Student: The target is a PTS EIIA type-2 domain-containing protein from unclassified Candidatus Latescibacteria: MGVTLTWQEEFSLVLAELLDENLILLKERCDSKEELLEAMVNRLVQTGRVNDKEELLRIVLEREKIASTGFGRGVAMPHGRTEVVDRVVIVFARIDQGVDFGALDGKPVYLIFLLVTPERDTASYLMALAELSRLLKKDSFREKLLHCQTAAEVIQAFREEN

The starting minibinder is: MTEREKREAQIFAKALRHLQINFGPSIRRNRRARRLVRRLQRAIEKYGKKGPPQKDLYDAFIKVLKFLFSDD

Predicted complex (target, then binder):
């Protein structure tokens, strides 16, 4: 089996397989990161992925207060570790006008990936963060995501990088 | 060290290896990146003995990842 990709076999994590068209929000309009995070959590509730909105939102907002999850380059990766989900879930939002996330480079964020994982699933959490970071560091990949018109195009963009 | 802590340490070590592969060129050319990675590796090795709690390892991993992400 592929010697150069042993870590992928051990983690069994493929981002394209984790994405769900119903959890991709391409034309969001929000005045603050808190409003955006609530909208993203609401989508998880609306799709039946989460029943306890208040607990999840509290966890995500409290984590964001400790240290901003704005990574720079227009990207934020807010996250929460909680047993209200039974497996890793990713919500992607694009905010064309930008939102202030307190990012490291002091610039607005346009591409936001909310990761929610069970506390017991360390591998999925770490793998997802690392792989998203690797892909999103690529200028061409961020530009691709900024021009996607449909959720299906977003998922295809991740599949092509796989 | 408990069996759970031993397993978690192995997961952190594997995740660090993944990070090193994914950001190899950045780490090789940047002394600060190499230092941060070595510090994280040592923290993982001390996990479960009066070392950092699991939450601190997550935070440390994320801080290293944010640095590598922002680095040119």
């Amino acid at each position: 089996m592929g010697v150069t990709l042993t870590w992928q076999e051990e983690f069994s994590l493929v981002l394209a397989e984790l994405l769900d068209e119903n959890l991709i929000l391409l034309k969001e309009r929000c005045d603050s990161k808190e409003e955006l995070l609530e909208a993203m959590v609401n989508r998880l509730v609306q799709t039946g992925r989460v029943n306890d909105k208040e607990e999840l939102l509290r966890i995500v907002l409290e984590r964001e207060k400790i240290a901003s999850t704005g990574f720079g380059r227009g990207v934020a990766m807010p996250h929460g570790r909680t047993e209200v989900v039974d497996r890793v879930v990713i919500v992607f939002a694009r905010i064309d006008q930008g939102v202030d996330f307190g990012a490291l480079d002091g610039k607005p964020v346009y591409l936001i990936f909310l990761l929610v994982t069970p506390e017991r699933d360390t591998a999925s959490y770490l793998m997802a963060l690392a792989e998203l970071s690797r892909l999103l560091k690529k200028d061409s990949f961020r530009e691709k995501l900024l021009h996607c018109q449909t959720a299906a195009e977003v998922i295809q963009a991740f599949r092509e990088e796989n | 060290m408990t069996e759970r802590e031993k397993r978690e340490a192995q997961i952190f070590a594997k995740a660090l290896r993944h990070l090193q592969i994914n950001f190899g060129p950045s780490i090789r050319r940047n002394r600060r990146a190499r230092r941060l990675v070595r510090r994280l590796q040592r923290a993982i090795e001390k996990y479960g003995k009066k070392g950092p709690p699991q939450k601190d390892l997550y935070d440390a991993f994320i801080k290293v990842l944010k640095f590598l992400f922002s680095d040119d």

Tutor: All structures and outcomes here are computed, and would need experiments to confirm them.

Student: Is the mutant with binder phenylalanine 69 to isoleucine and serine 70 to glutamine predicted to bind more strongly?

Tutor: No, it appears comparable, so the start remains the running best. Ile69 keeps the target's Phe71, Leu136 and Lys137 but stops packing against Arg73, Val75 and Ser133. Gln70 reaches target Leu104, perhaps compensating.

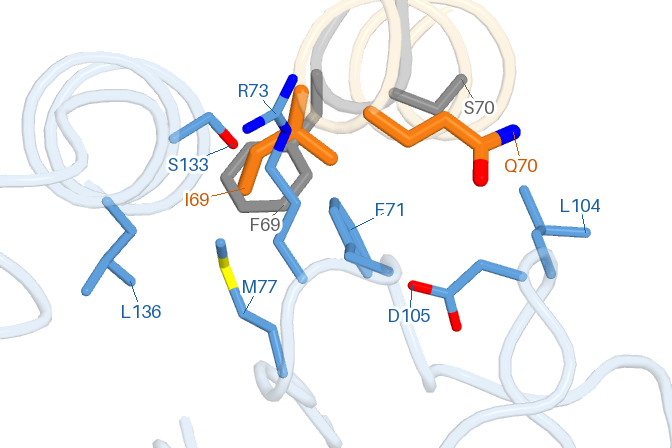
Phenylalanine 69 to isoleucine and serine 70 to glutamine, old side chains gray and new orange, near target Phe71 and Leu104 in blue. Only one of the repeated predictions is pictured each time, with dashes for its possible hydrogen bonds; the text follows the consensus of the predictions, so the two can differ.

Student: Is binding better after lysine 14 to arginine, arginine 17 to alanine, leucine 65 to phenylalanine and lysine 66 to arginine?

Tutor: No, it's predicted to be worse. Positions 14 and 65 lose target Phe11 and Phe71 respectively, although Arg66 adds a hydrogen bond to the target's Gly70 backbone. Lost packing may matter, but no single mutation can be blamed.

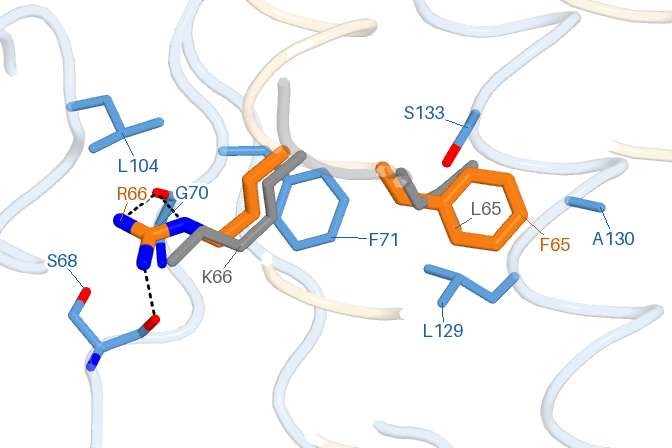
Lysine 66 to arginine and leucine 65 to phenylalanine, near target Gly70 and Phe71.

Student: I need a binder at least as good as the running best. Does glutamine 10 to lysine with isoleucine 62 to phenylalanine clear that bar?

Tutor: Yes, it's predicted to surpass it, and both carry forward. Ile62 touches only target Leu129, while Phe62 also reaches Thr69, Phe71 and His79. The larger ring probably fills spare room, since position 10 makes no lasting contact either way.

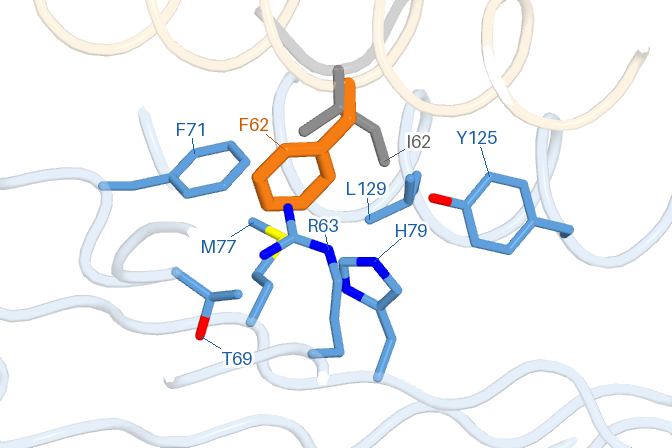
Isoleucine 62 to phenylalanine, near target Thr69, Phe71, His79 and Leu129.

Student: Is tyrosine 58 to leucine with aspartate 71 to leucine predicted to strengthen binding?

Tutor: Yes, and this becomes the running best. Leu58 gives up hydrogen bonds to target Arg81 and Thr122 and lies against Arg81, Tyr125 and Leu126, while binder Glu8 and Gln54 now bond to that threonine. Position 71 keeps its backbone bonds. Leucine may suit the largely nonpolar patch around 58.

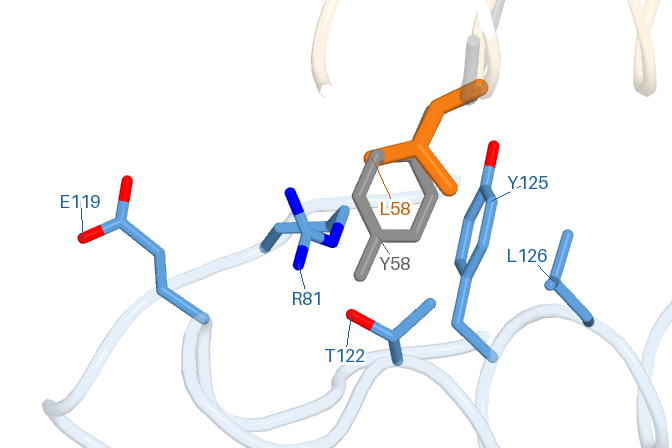
Tyrosine 58 to leucine, near target Arg81, Tyr125 and Leu126.

Student: Is binding better after isoleucine 11 to arginine and phenylalanine 69 to aspartate, or not?

Tutor: Not. It's predicted to be far worse. Asp69 hydrogen-bonds to target Ser133 but retains only Phe71 from the ring's broad packing. Arg11 trades contact with target Thr122 for a bond to the Arg120 backbone. Putting charges where hydrophobic groups sat is probably costly.

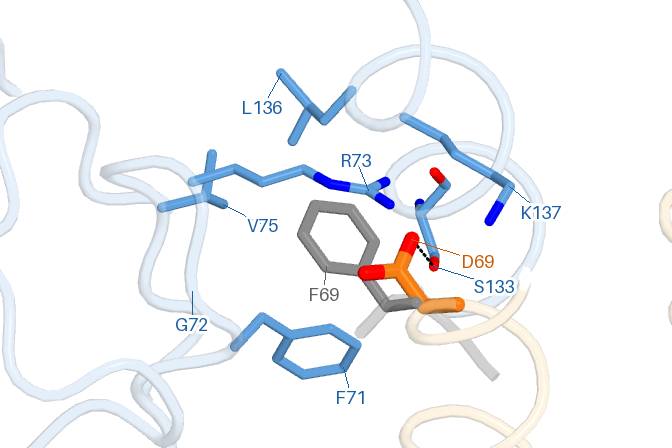
Phenylalanine 69 to aspartate, near target Phe71, Val75 and Leu136.

Student: Does phenylalanine 62 to valine with aspartate 72 to glutamate at least equal the running best?

Tutor: Yes, it matches it in the predictions, but a tie isn't carried forward. Val62 keeps only target His79, while Glu72 shifts the tail's salt bridge from target Arg73 to Lys137. Binder Leu65 picks up target Phe71, possibly offsetting the missing ring.

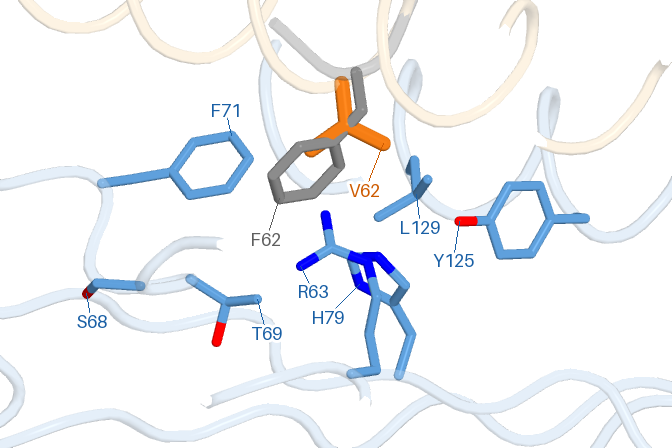
Phenylalanine 62 to valine, near target Phe71 and His79.

Student: Is the mutant with serine 26 to asparagine and phenylalanine 62 to tyrosine predicted to bind more strongly?

Tutor: No, it appears comparable. Position 26 still just grazes target Lys137. Tyr62 keeps the ring's contacts and hydrogen-bonds to the target's Met77 backbone, which may only repay the cost of taking its hydroxyl out of water.

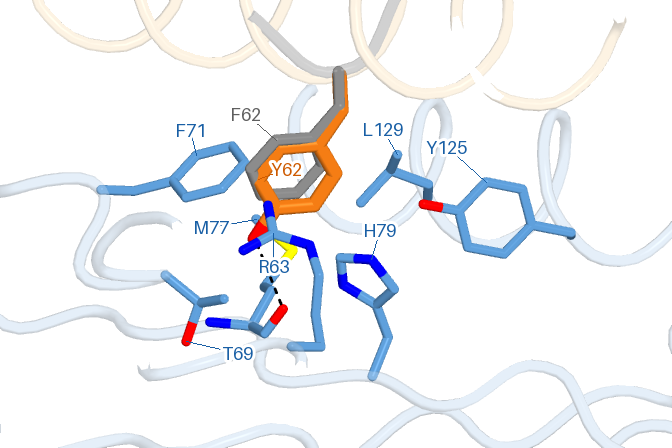
Phenylalanine 62 to tyrosine, near target Met77 and His79.

Student: Is binding better after phenylalanine 61 to alanine and phenylalanine 69 to asparagine?

Tutor: No, it's computed to be far worse. Ala61 hardly reaches target Leu126, and Asn69 rests against only target Phe71 and Ser133, losing the backbone bonds to Arg73 and Lys137. Removing both rings likely leaves too little hydrophobic surface buried.

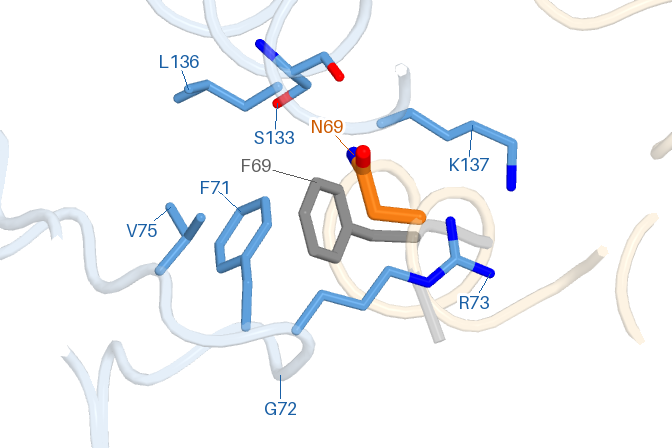
Phenylalanine 69 to asparagine, near target Phe71 and Ser133.

Student: Does phenylalanine 61 to tyrosine with leucine 65 to isoleucine reach the level of the running best?

Tutor: Yes, it's a predicted match, so nothing is replaced. Tyr61 keeps target Leu126 and adds Leu129, while Ile65 keeps leucine's partners and adds target Phe71. These swaps preserve bulk, which may be why they are tolerated.

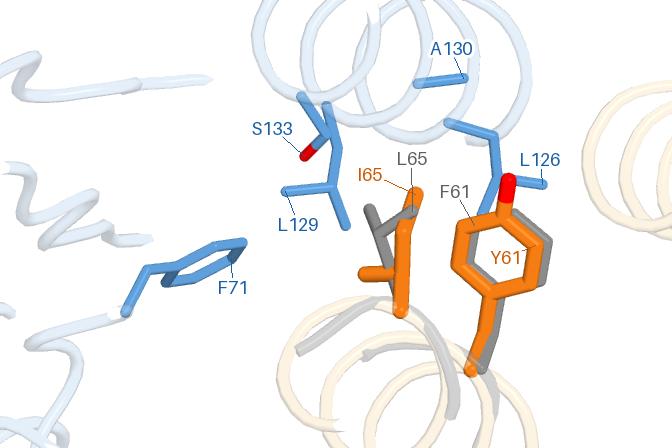
Leucine 65 to isoleucine and phenylalanine 61 to tyrosine, near target Leu126 and Leu129.

Student: Is stronger binding predicted with phenylalanine 12 to histidine, lysine 14 to glutamate, lysine 66 to glutamate and phenylalanine 69 to isoleucine?

Tutor: No, it appears far weaker. His12 largely lets go of target Thr122 and Leu126, Glu14 loses the salt bridge to target Glu10, and Glu66 loses the bond to the target's Ser68 backbone. Ile69 also packs less, but it featured in an earlier tie, so the others probably contribute.

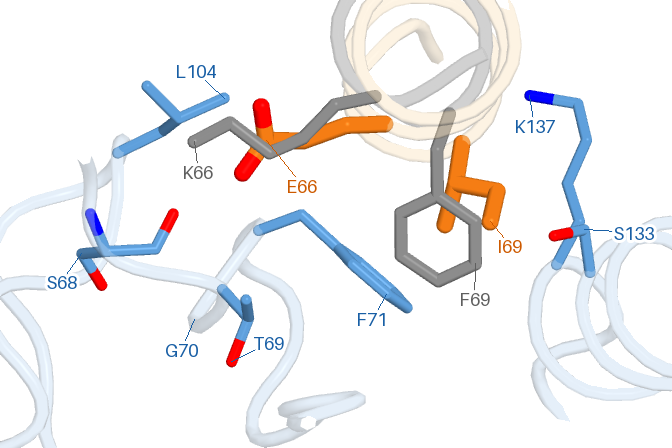
Phenylalanine 69 to isoleucine and lysine 66 to glutamate, near target Ser68 and Phe71.

Student: Is binding better after isoleucine 11 to methionine and lysine 66 to tyrosine, or not?

Tutor: Not. The prediction is worse. Met11 exchanges target Thr122 for Phe11. Tyr66 touches more of the target's loop, bonding to the backbone of Gly70 instead of Ser68. These contacts don't clearly explain the decline.

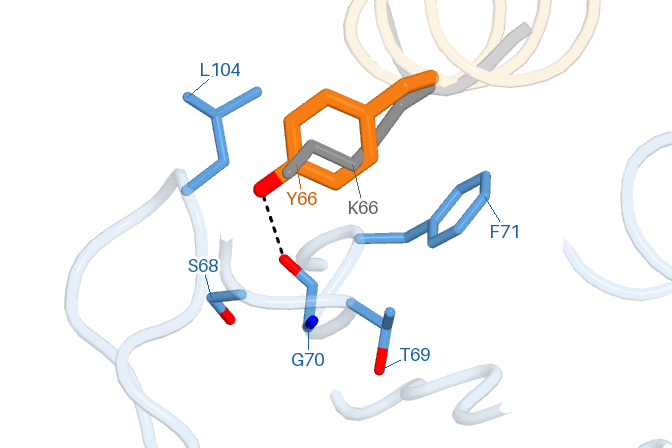
Lysine 66 to tyrosine, near target Ser68, Gly70 and Phe71.

Student: Is leucine 65 to phenylalanine alone at least as good as the running best?

Tutor: Yes, it's predicted to surpass it, and it's kept. Phe65 stays on target Leu129 and Ala130 but drops Ser133. Elsewhere, binder Asp59 gains a salt bridge to target Arg81. The ring may cover this helix more snugly, though it also appeared in a weaker mutant with different neighbours.

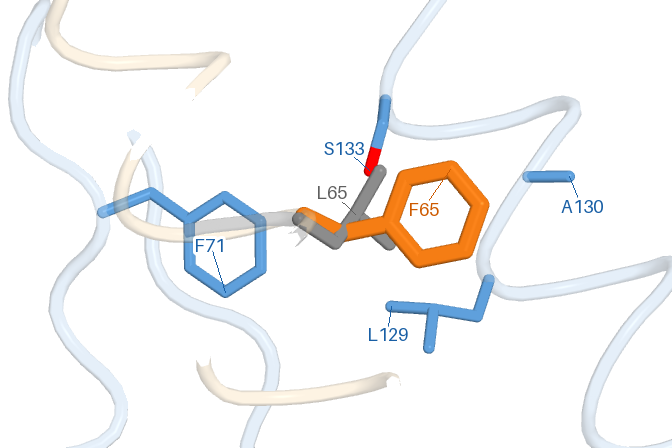
Leucine 65 to phenylalanine, near target Leu129 and Ala130.

Student: Is alanine 15 to tyrosine with phenylalanine 69 to aspartate predicted to bind more strongly?

Tutor: No, it appears weaker. Tyr15 adds target Phe11, Met127 and Ala130, but Asp69 again packs against only target Phe71. The new contacts apparently cannot make up for a carboxylate at that hydrophobic site.

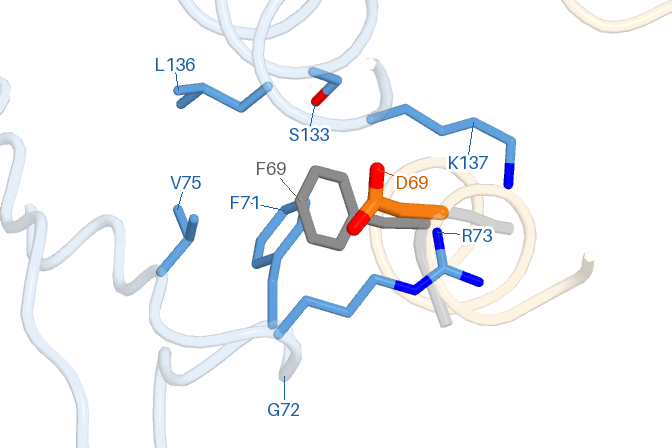
Phenylalanine 69 to aspartate, near target Phe71, Val75 and Leu136.

Student: Is binding better after phenylalanine 12 to tyrosine, aspartate 59 to threonine, leucine 71 to valine and aspartate 72 to glutamate?

Tutor: No, it's modelled as worse. Positions 12, 71 and 72 keep their contacts, but Thr59 loses the salt bridge to target Arg81, and binder Gln54 loses its bonds to target Glu119 and Thr122. Those polar losses may be responsible.

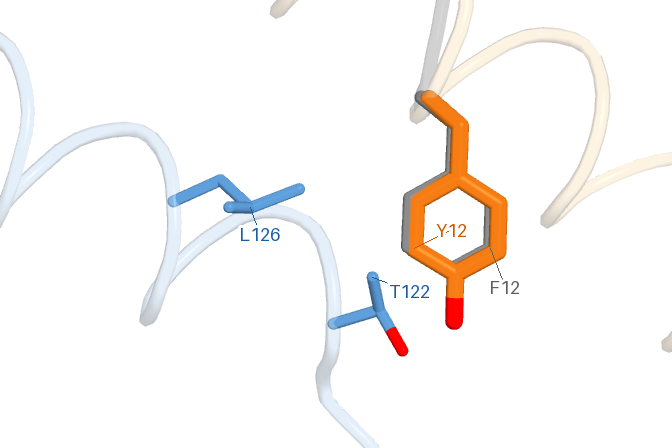
Phenylalanine 12 to tyrosine, near target Thr122 and Leu126.

Student: Does the mutant with arginine 4 to glutamine, alanine 13 to lysine, lysine 14 to alanine and histidine 18 to phenylalanine clear the bar set by the running best?

Tutor: Yes, it's predicted to exceed it, and all four carry forward. His18 touches target Thr6 and Trp7, whereas Phe18 spans target Trp7, Ala130, Glu131 and Arg134. Ala14 gives up the salt bridge to target Glu10, and positions 4 and 13 stay off the interface. The new ring is the likeliest contributor, though it isn't tested alone.

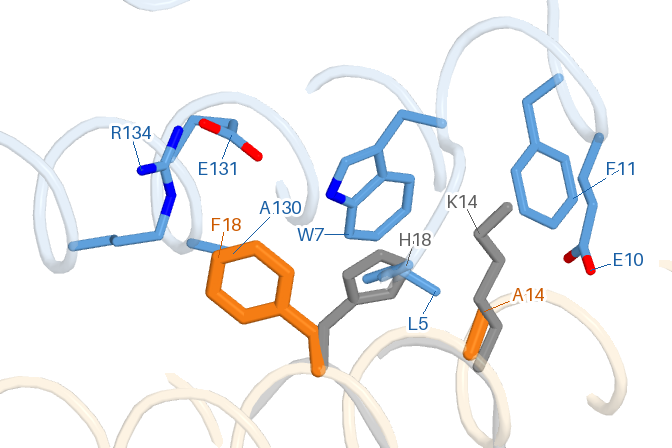
Histidine 18 to phenylalanine and lysine 14 to alanine, near target Trp7, Glu10 and Arg134.

Student: Is stronger binding predicted with glutamate 8 to aspartate, phenylalanine 18 to tyrosine, phenylalanine 62 to tyrosine and phenylalanine 65 to leucine?

Tutor: No, it appears weaker. Asp8 still bonds to target Thr122, Tyr62 keeps the same partners, and Tyr18 even adds hydrogen bonds to target Glu131 and Arg134. Leu65 loses target Ser133 and reverses an earlier gain, which may explain part of the drop.

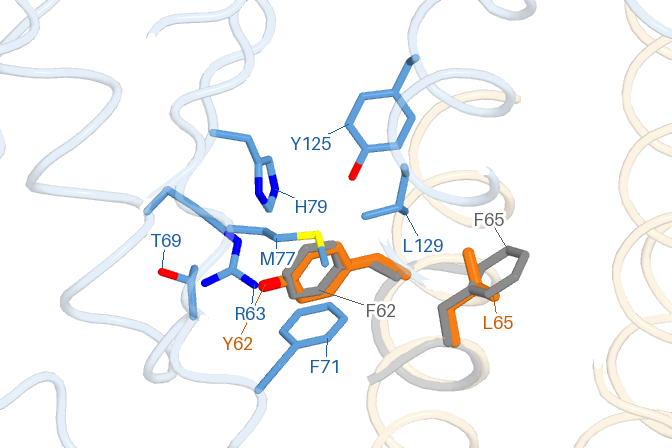
Phenylalanine 62 to tyrosine and phenylalanine 65 to leucine, near target Phe71 and Leu129.

Student: Is binding better after isoleucine 11 to methionine and asparagine 22 to leucine, or not?

Tutor: Not. It's expected to be worse. Met11 adds target Leu126 and Leu22 adds target Ser133, but binder Ala14, Ala15 and Phe18 lose target Phe11, Leu126 and Glu131 respectively. The binder's first helix may sit less well.

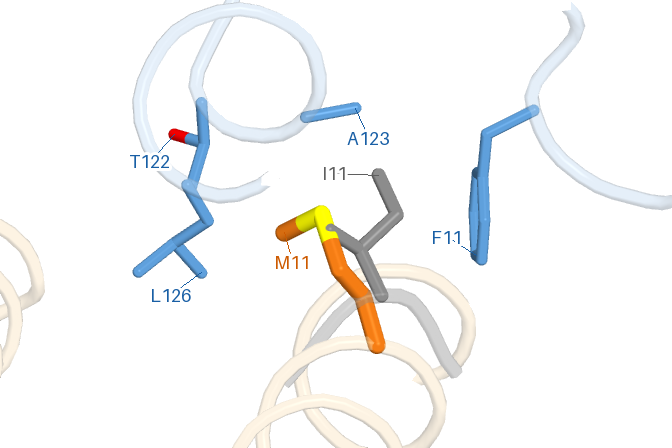
Isoleucine 11 to methionine, near target Phe11, Ala123 and Leu126.

Student: Does isoleucine 21 to valine with leucine 71 to valine measure up to the running best?

Tutor: Yes, it's predicted to match it, without replacing it. Position 21 only brushes target Thr4 either way, and position 71 bonds to target Arg73 and Lys137 through its backbone, so trimming these side chains plausibly matters little.

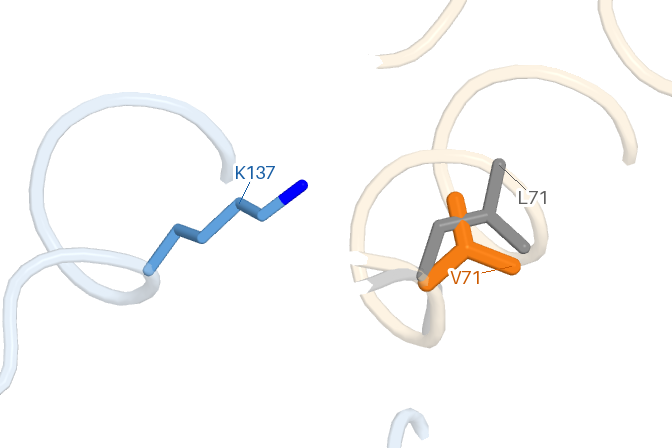
Leucine 71 to valine, near target Lys137.

Student: Which design is best overall?

Tutor: The one that introduces Phe18. Its interface is confidently modelled, and it's predicted to bind far better than the start: MTEQEKREAKIFKAALRFLQINFGPSIRRNRRARRLVRRLQRAIEKYGKKGPPQKDLLDAFFKVFKFLFSLD

It carries Gln4, Lys10, Lys13, Ala14, Phe18, Leu58, Phe62, Phe65 and Leu71.

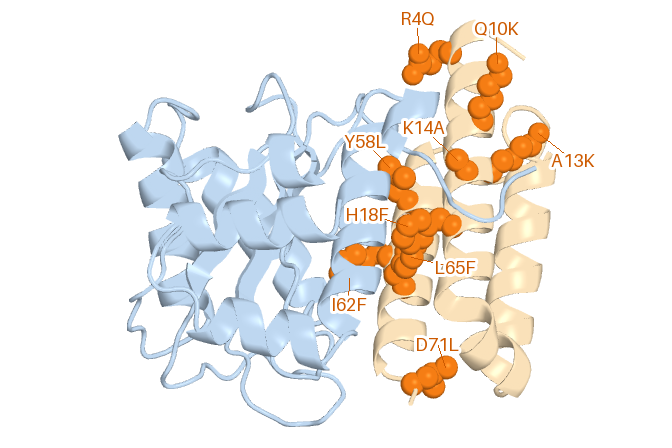
The final complex, target pale blue and binder pale orange, with side chains that differ from the start as orange spheres.

Student: What does this target want from a binder?

Tutor: The predictions favor broad hydrophobic packing from two helices. On the binder's third helix, that means leucine at 58 against target Tyr125 and Leu126, a ring at 61, and phenylalanine at 65 over target Leu129 and Ala130. Phenylalanine or tyrosine suits 62, beside target Phe71 and His79, although valine ties in one combination. Position 69 needs a sizeable nonpolar side chain facing target Phe71 and Leu136.

On the first helix, they favor Ile11 and Phe12 around target Thr122, and Phe18 between target Trp7 and Arg134. Hydrogen bonds border this core: binder Glu8 and Gln54 to target Thr122, binder Lys66 to the target's Ser68 backbone, and the tail's backbone to target Arg73 and Lys137.

They argue most against aspartate or asparagine at 69. Mutants with methionine at 11, alanine at 61, or replacements for Phe12 or Lys66 also fare worse, though always alongside other mutations. An extra hydrogen bond or contact is no guarantee of better predicted binding.